# Side-chain substitutions in a minibinder against Vibrio MioC

## The starting design

The starting design was a 64-residue minibinder directed against the flavoprotein MioC from Vibrio.

Target sequence: MIHIITGSTLGGAEYVGDHLSDLLVEQGLETTIHNQPDLADIPAQGTWLVITSTHGAGEYPDNIQPFIAALQSTPPRMSEVKFAVVGIGDSSYDTFCAAGKHAYHYLRILVAHH

Starting binder sequence: NNDDKEWKRLIIRLLRKHLKKAIEEAKAAGKPLKIRLEVRFFSVKLGEEEQVYRFEPDGEEEVQ

Predicted structure:
């Protein structure tokens, strides 16, 4: 099972997530899309594909912020999770993909500490 | 770890296919696509910073 977890202000990550889900299904894989992700609803197993843009001065978009906050305050056991992070942005901004970079770094720590 | 490499290659291939389609759709609508993607994978075997793939509207990619 691949959990597609998105965060964006203008729907960009949702568009990427929807299209990538279609392509993954064509490859014979099962997917679930979480466009308003709630950590309590996402099993800490299988594959997490996090797709997020960056809001403001390097912050998470509002729709993924509660998911990130829950990970930071009540981290689940992540030893069985494989993950990838897709950052979306324009490289001309100083905060390009800052949210994606932070998410990757934190998830890596959680997987390593299981 | 062959399973991790195959999974990473699959995701990169599918993201490239997505970007190609998005670029074609933006051109058809008369609007340039300005979105760039960075993909990071965790690599336990290397114990290093992630492999970073950057995708731009003209199909350029880069590994760090």
């Amino acid at each position: 099972m691949i959990h597609i977890i998105t965060g964006s202000t203008l729907g960009g990550a949702e568009y990427v997530g929807d299209h990538l889900s279609d392509l993954l299904v064509e490859q014979g894989l099962e997917t679930t899309i979480h466009n308003q992700p709630d950590l309590a609803d996402i099993p800490a197993q299988g594959t997490w594909l996090v797709i997020t843009s960056t809001h403001g001065a390097g912050e998470y978009p509002d729709n993924i912020q509660p998911f990130i906050a829950a990970l930071q305050s009540t981290p689940p056991r992540m030893s069985e999770v494989k993950f990838a992070v897709v950052g979306i942005g324009d490289s001309s901004y100083d905060t390009f993909c800052a949210a994606g970079k932070h998410a990757y770094h934190y998830l890596r720590i959680l997987v390593a500490h299981h | 770890n062959n399973d991790d490499k195959e999974w990473k290659r699959l995701i990169i291939r599918l993201l490239r296919k997505h970007l190609k389609k998005a670029i074609e759709e933006a051109k058809a609508a008369g609007k340039p696509l300005k979105i760039r993607l960075e993909v990071r994978f965790f690599s336990v075997k290397l114990g290093e910073e992630e492999q970073v793939y950057r995708f731009e509207p003209d199909g350029e990619e880069e590994v760090q």

The binder met the target mainly through a helix and a strand. The helix laid Trp7, several leucines and His18 against the target, largely along its helix running from Tyr15 to Gln27. The strand paired with a target strand, forming backbone hydrogen bonds to Val85, Gly87 and Gly89, and the following loop reached target Tyr104 and Arg108.

Each variant was compared with the template, meaning the best design up to that point. All structures and effects described here were predicted by computation, and none was checked by experiment.

## E38D + F42I

In the binder strand, Glu38 bonded to the backbone of target Gly87 and touched Phe96 and Cys97, while Phe42 lay against target Phe83, Tyr104, Arg108 and Val111. The variant was predicted to bind worse and could not be placed reliably on the target. Aspartate's poor fit to strands may have contributed, but the two effects could not be separated.

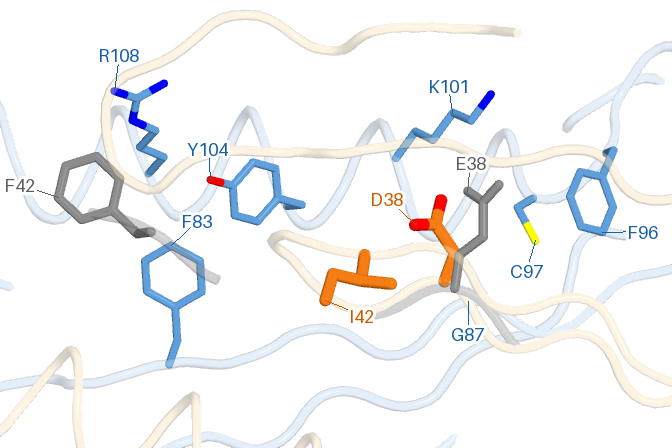
E38D + F42I near target Gly87, Phe96 and Tyr104, with old side chains gray, new ones orange and target residues blue. Here and below, any dashes link polar atoms that lie close in one sampled model; the text follows the consensus of the predictions, so the two can differ.

## K34R

Lys34, in a binder loop, only grazed target Gly89 and Asp90. With arginine, predicted affinity was essentially unchanged. The new side chain rested against Asp90, but exchanging one long, positive residue for another apparently mattered little at this edge.

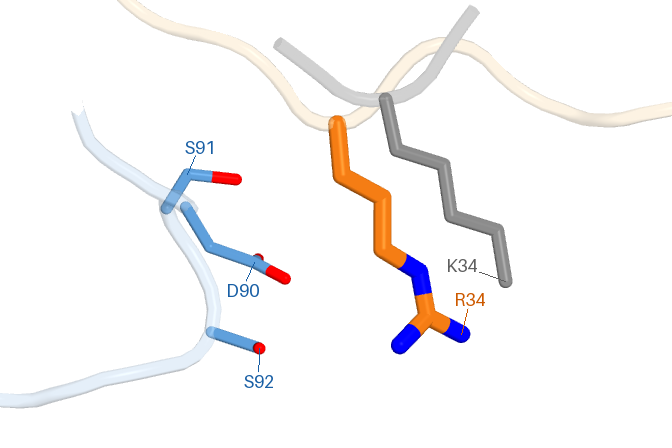
K34R beside target Asp90, Ser91 and Ser92.

## V44K

Val44, in the loop after the binder strand, had no lasting contact with the target. The lysine variant outperformed the template in silico and replaced it. Lys44 reached target Val111, probably because its long hydrocarbon stem could span a gap that valine could not.

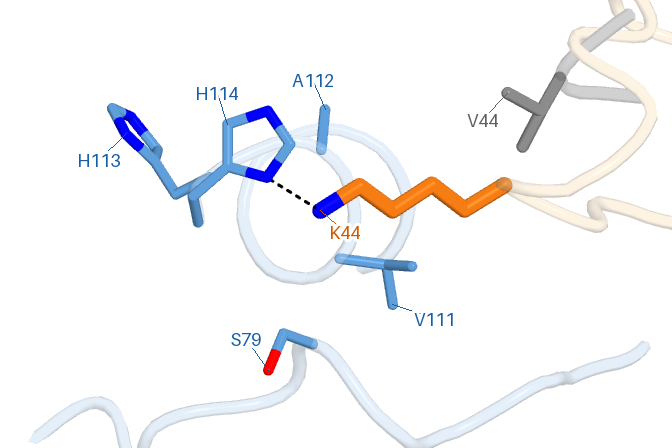
V44K near target Ser79, Val111 and His114.

## E50D

The binder's loop residue Glu50 leaned on target Tyr104. Shortening it to aspartate left the modelled interaction about as strong as before. Asp50 kept that contact, hydrogen-bonded to the tyrosine and formed a salt bridge with target Arg108. Such exposed polar bonds may barely repay the loss of contact with water.

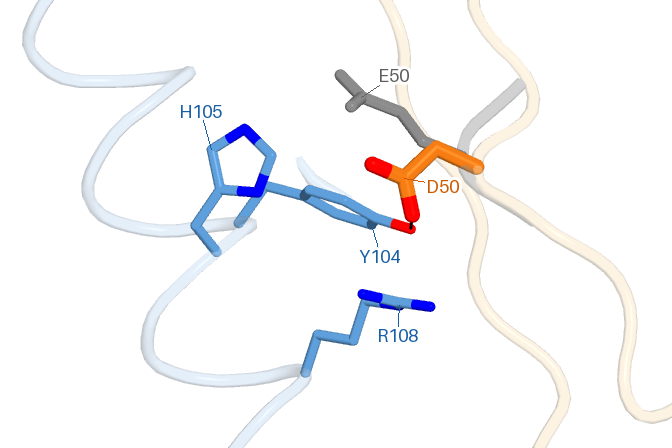
E50D with target Tyr104, His105 and Arg108.

## L15F

Leu15 of the binder helix sat against target Leu20. Phenylalanine lowered the predicted affinity, and no dependable binding arrangement emerged. The rigid ring was presumably too bulky for a space that suited leucine.

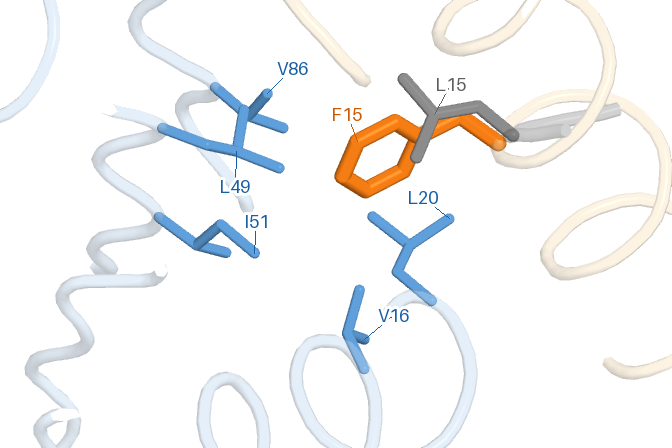
L15F among target Val16, Leu20, Leu49 and Val86.

## E38V

Binder Glu38 paired with target Gly87 through its backbone and touched Phe96 and Cys97. The valine variant performed on a par with the template in silico. It retained all these contacts, suggesting that a strand-favoring side chain could serve here without the negative charge.

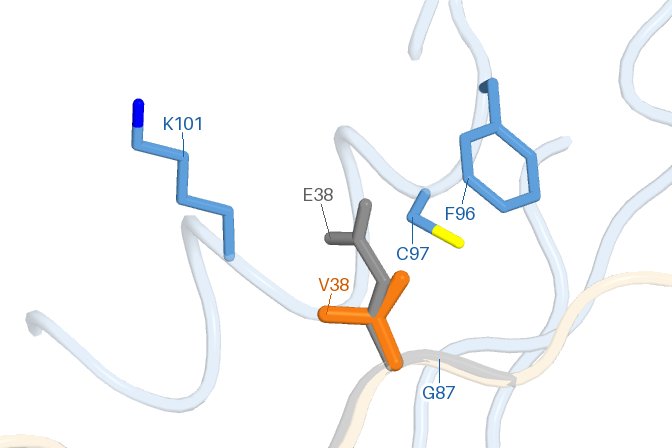
E38V beside target Gly87, Phe96 and Cys97.

## R36I + F42G

Arg36 of the binder strand hydrogen-bonded to target Ser91 and to the backbone of Gly89. Binder Phe42 paired with the backbone of target Phe83 and also touched Arg108 and Val111. The double variant was predicted to bind better and became the template.

Both backbone pairings survived. Ile36 lay against target Ser91 and Phe96, whereas Gly42 gave up the side-chain contacts. Elsewhere, binder Leu15, Ile35 and Ser43 gained contacts with target Val86, Ile88 and Lys82, respectively, and binder Asp4 lost its salt bridge to Lys82. Nonpolar packing at position 36 or a resettled strand could explain the gain, but neither substitution was tested alone.

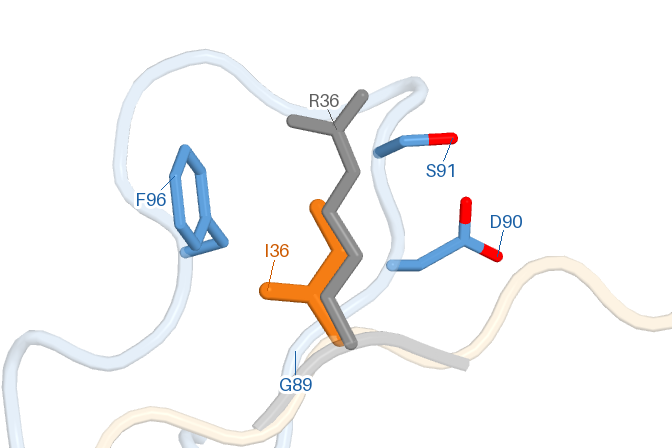
R36I near target Gly89, Ser91 and Phe96.

## I11M + E50Q

Ile11 in the binder helix only brushed target Leu24, while binder Glu50 touched target Tyr104 and hydrogen-bonded to His105. Together, the substitutions made no appreciable difference to predicted affinity. Met11 reached target Leu49, but Gln50 let go of the target, and binder Glu48 lost a backbone hydrogen bond to target Arg108. Gains and losses may have cancelled, or each may have been minor.

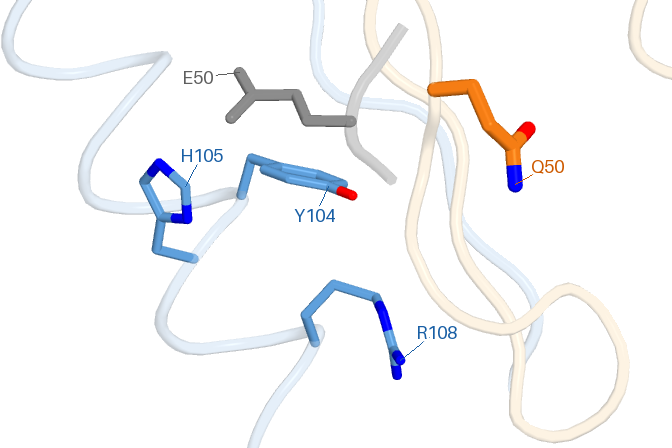
E50Q beside target Tyr104, His105 and Arg108.

## A22E

Ala22 of the binder helix made no persistent contact with the target. With glutamate the modelled interaction became stronger, and the substitution was carried forward. Glu22 lay against target Tyr15, probably using its extra length to cover part of the ring. Farther away, the backbone bond to target Arg108 passed from binder Glu48 to Gly47, and binder Leu37 lost touch with target Val86.

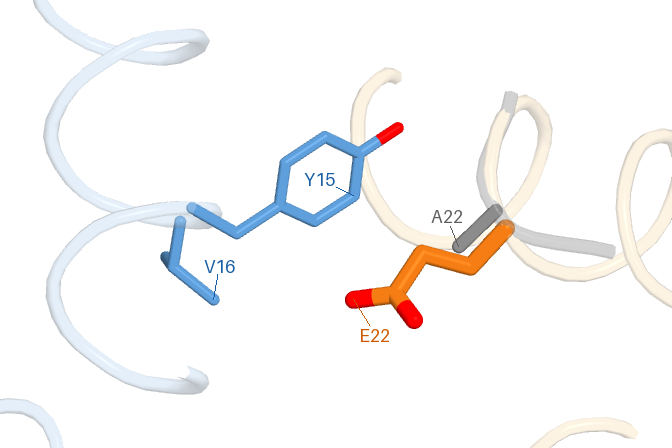
A22E next to target Tyr15 and Val16.

## W7Y + E38S

Trp7 of the binder helix contacted target Ile2, Thr47 and Lys82, and binder Glu38 touched target Cys97 while pairing with Gly87. This variant underperformed in silico. Tyr7 exchanged the Ile2 contact for one with target Ala84, and Ser38 kept only the backbone bond. Both side chains were smaller, so reduced packing was a plausible cause, though either could have been responsible.

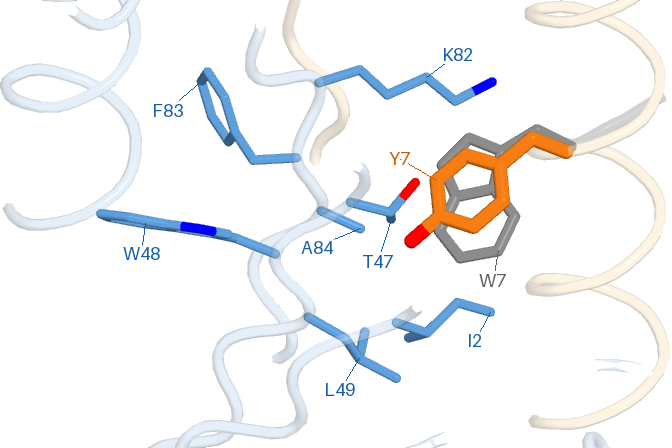
W7Y among target Ile2, Thr47, Lys82 and Ala84.

## E48N

Glu48, in the binder loop, made only marginal contact with target Arg108. The asparagine variant was predicted to bind about as well as the template, which was retained. Asn48 formed a backbone hydrogen bond to Arg108, evidently too little to matter by itself.

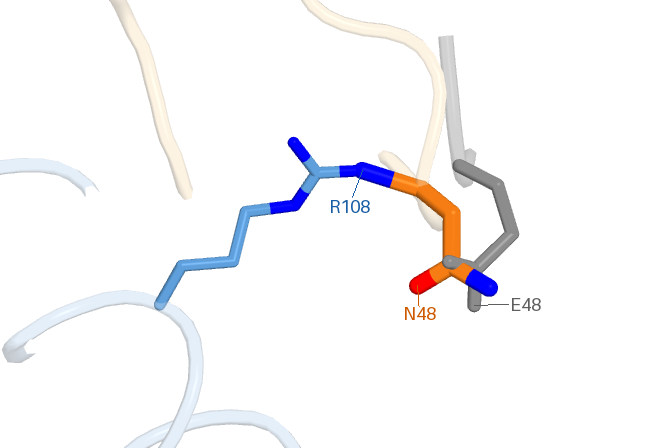
E48N beside target Arg108.

## R13S + V39R

Arg13 of the binder helix scarcely reached target Gln27, whereas Val39 of the binder strand rested on target Val86. Predicted affinity was far lower for this pair, and no credible complex was obtained. Forcing a long, charged arginine into a hydrophobic contact seemed the likelier cause, although it was not isolated from R13S.

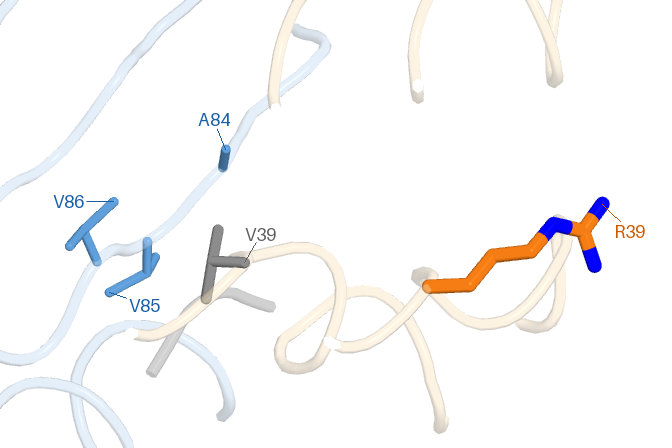
V39R near target Ala84, Val85 and Val86, with the variant laid onto the earlier design's pose.

## E25F

Glu25 in the binder helix hydrogen-bonded to target Tyr15. The modelled interaction weakened when phenylalanine took its place. The ring hardly met Tyr15, so a polar bond appeared to have been surrendered without useful aromatic packing in return. The backbone bond to target Arg108 also moved back from binder Gly47 to Glu48.

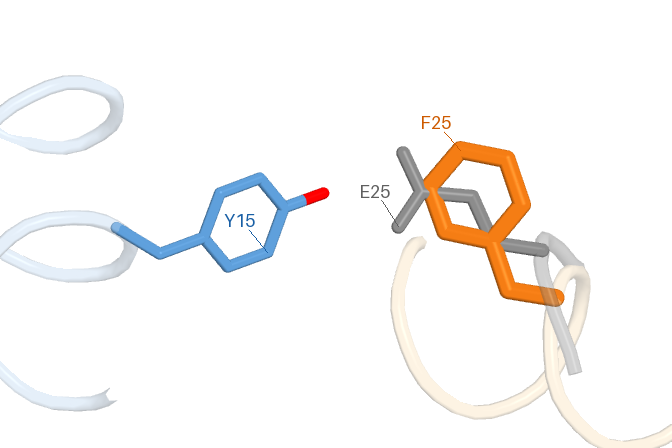
E25F next to target Tyr15.

## H18I

His18 of the binder helix nestled against target Tyr15, Val16 and His19 and hydrogen-bonded to the last of these. The isoleucine variant was predicted to bind worse. Ile18 lacked that bond and instead touched target His19, Leu20 and Leu23.

Binder Lys21 and Ile35 lost their contacts with target His19 and Ile88, respectively. The hydrogen bond to target Tyr15 passed from binder Glu25 to Glu22, and binder Leu14 reached target Leu20. Histidine's flat, polar ring may have held the helix in a position that isoleucine could not maintain.

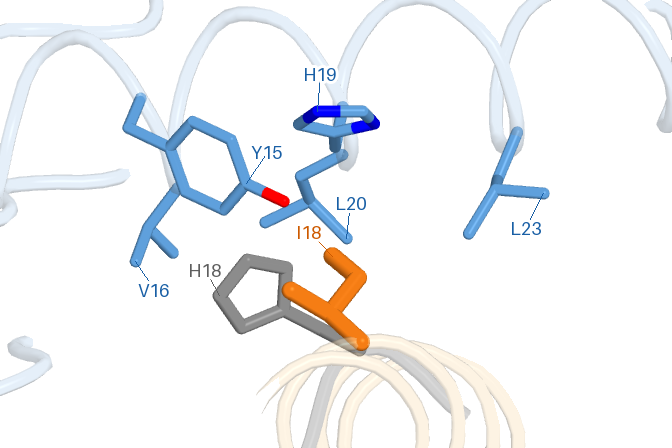
H18I among target Tyr15, Val16, His19, Leu20 and Leu23.

## R40Y

Arg40 of the binder strand paired with the backbone of target Val85 and ran alongside Lys101 and Tyr104. The tyrosine variant underperformed the template by a wide margin in silico. Tyr40 kept these contacts and added packing against Val85, but binder Ser43 parted from target Lys82, and binder Gly47 lost its bond to target Arg108. These changes did not readily explain so large a drop.

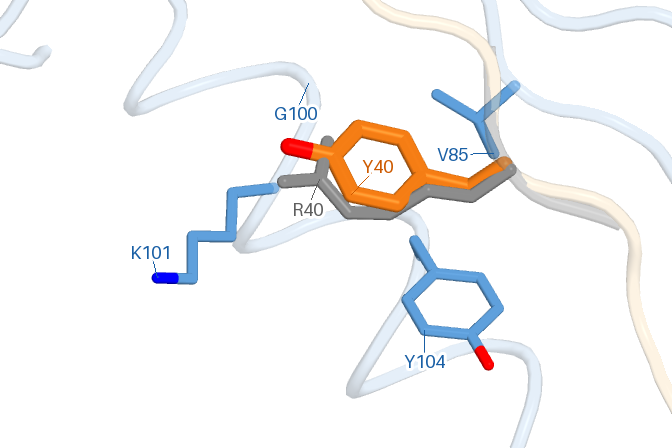
R40Y with target Val85, Lys101 and Tyr104.

## R40W

Tryptophan was also placed at binder position 40, where arginine contacted target Val85, Lys101 and Tyr104. Predicted affinity was lower than the template's. Trp40 kept those partners and reached target Gly100, and binder Leu37 regained target Val86, but the bond from binder Gly47 to target Arg108 was again lost. Since the larger ring did less harm than tyrosine, bulk alone was an unlikely explanation, and arginine's flexibility or charge may have mattered.

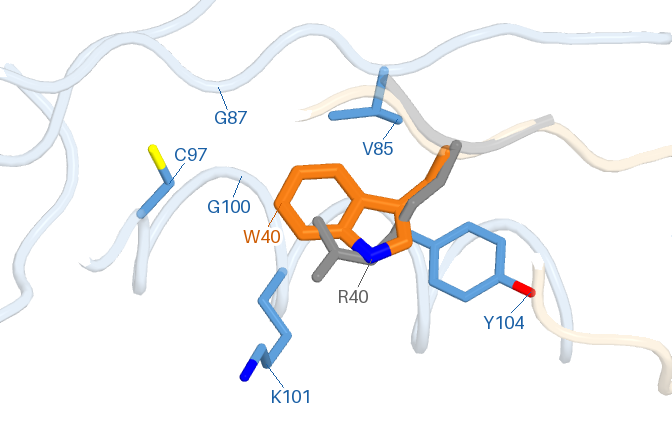
R40W near target Val85, Gly100, Lys101 and Tyr104.

## N2L + E48N

Asn2, near the binder's amino terminus, had no stable target contact, and binder Glu48 only skimmed target Arg108. The combination outperformed the template in silico and was adopted. Leu2 made a backbone hydrogen bond to target Lys82, binder Trp7 gained contact with target Ala84, and Asn48 took over the bond to Arg108 from binder Gly47. Because E48N alone had been neutral, the gain pointed to N2L, alone or in combination, perhaps through a better-seated terminus.

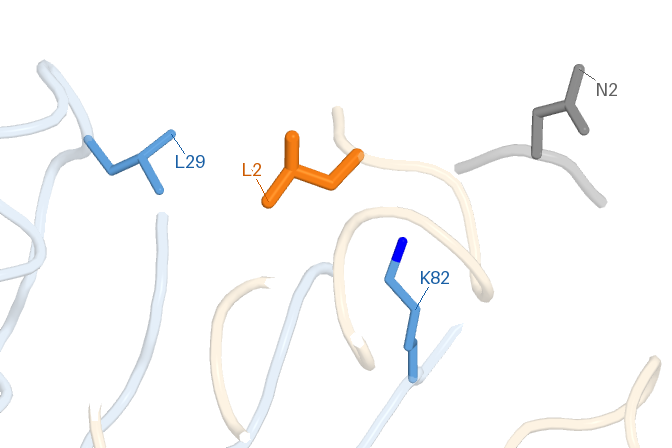
N2L near target Leu29 and Lys82, with the old binder laid onto the new pose.

## E38I

Binder Glu38 still paired with target Gly87 and touched Cys97. Isoleucine left predicted affinity much the same, and the template was kept. Ile38 preserved both contacts, and binder Leu37 touched target Val86 again. As with valine, a branched nonpolar side chain seemed an equivalent alternative to glutamate.

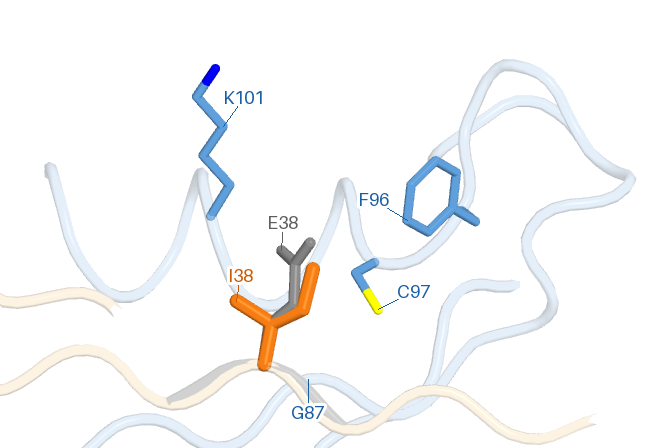
E38I beside target Gly87, Phe96 and Cys97.

## The resulting design

The best design carried N2L + A22E + R36I + F42G + V44K + E48N. It was predicted to bind far better than the starting design, with a confidently modelled interface, although the contact between binder Lys44 and target Val111 was no longer evident.

Final binder sequence: NLDDKEWKRLIIRLLRKHLKKEIEEAKAAGKPLKIILEVRFGSKKLGNEEQVYRFEPDGEEEVQ

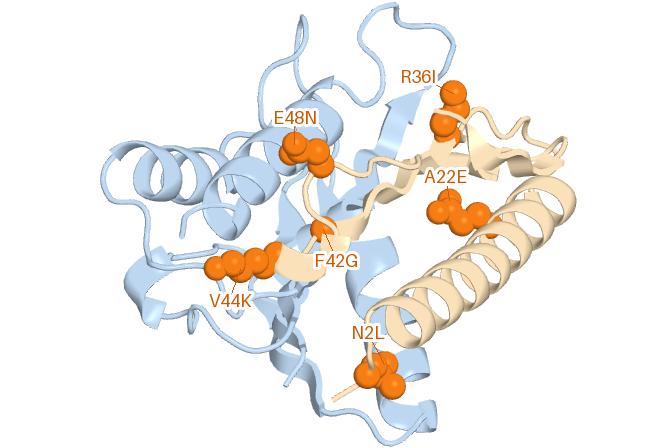
The whole final complex, with the target pale blue, the binder pale orange and side chains that differ from the start as orange spheres.

## What MioC wants from a binder

The predictions favored a binder strand whose positions 36, 38, 40 and 42 paired with target Gly89, Gly87, Val85 and Phe83. Isoleucine at 36 and glycine at 42 worked as a pair. Position 38 accepted glutamate, valine or isoleucine, while aspartate and serine appeared only in double variants with lower predicted affinity. Arginine was preferred to either aromatic residue at 40, despite the like charge of nearby target Lys101.

The favored interface had a hydrophobic center, with binder Trp7 against target Ile2, Leu49 and Ala84, leucines 10, 14 and 15 along target Leu20, Leu23 and Leu24, and Val39 on target Val86. Around target Tyr15 and His19, the models preferred polar binder residues: His18, Glu22 and Glu25. At the margins they favored Lys44, and Leu2 alongside Asn48, but were largely indifferent to the changes at 34 and 50.

The predictions argued against phenylalanine at binder position 15, nonpolar replacements at 18 and 25, aromatic rings at 40 and, less certainly, a charge at 39 or a smaller ring at 7. Added contacts alone did not guarantee a stronger modelled interaction.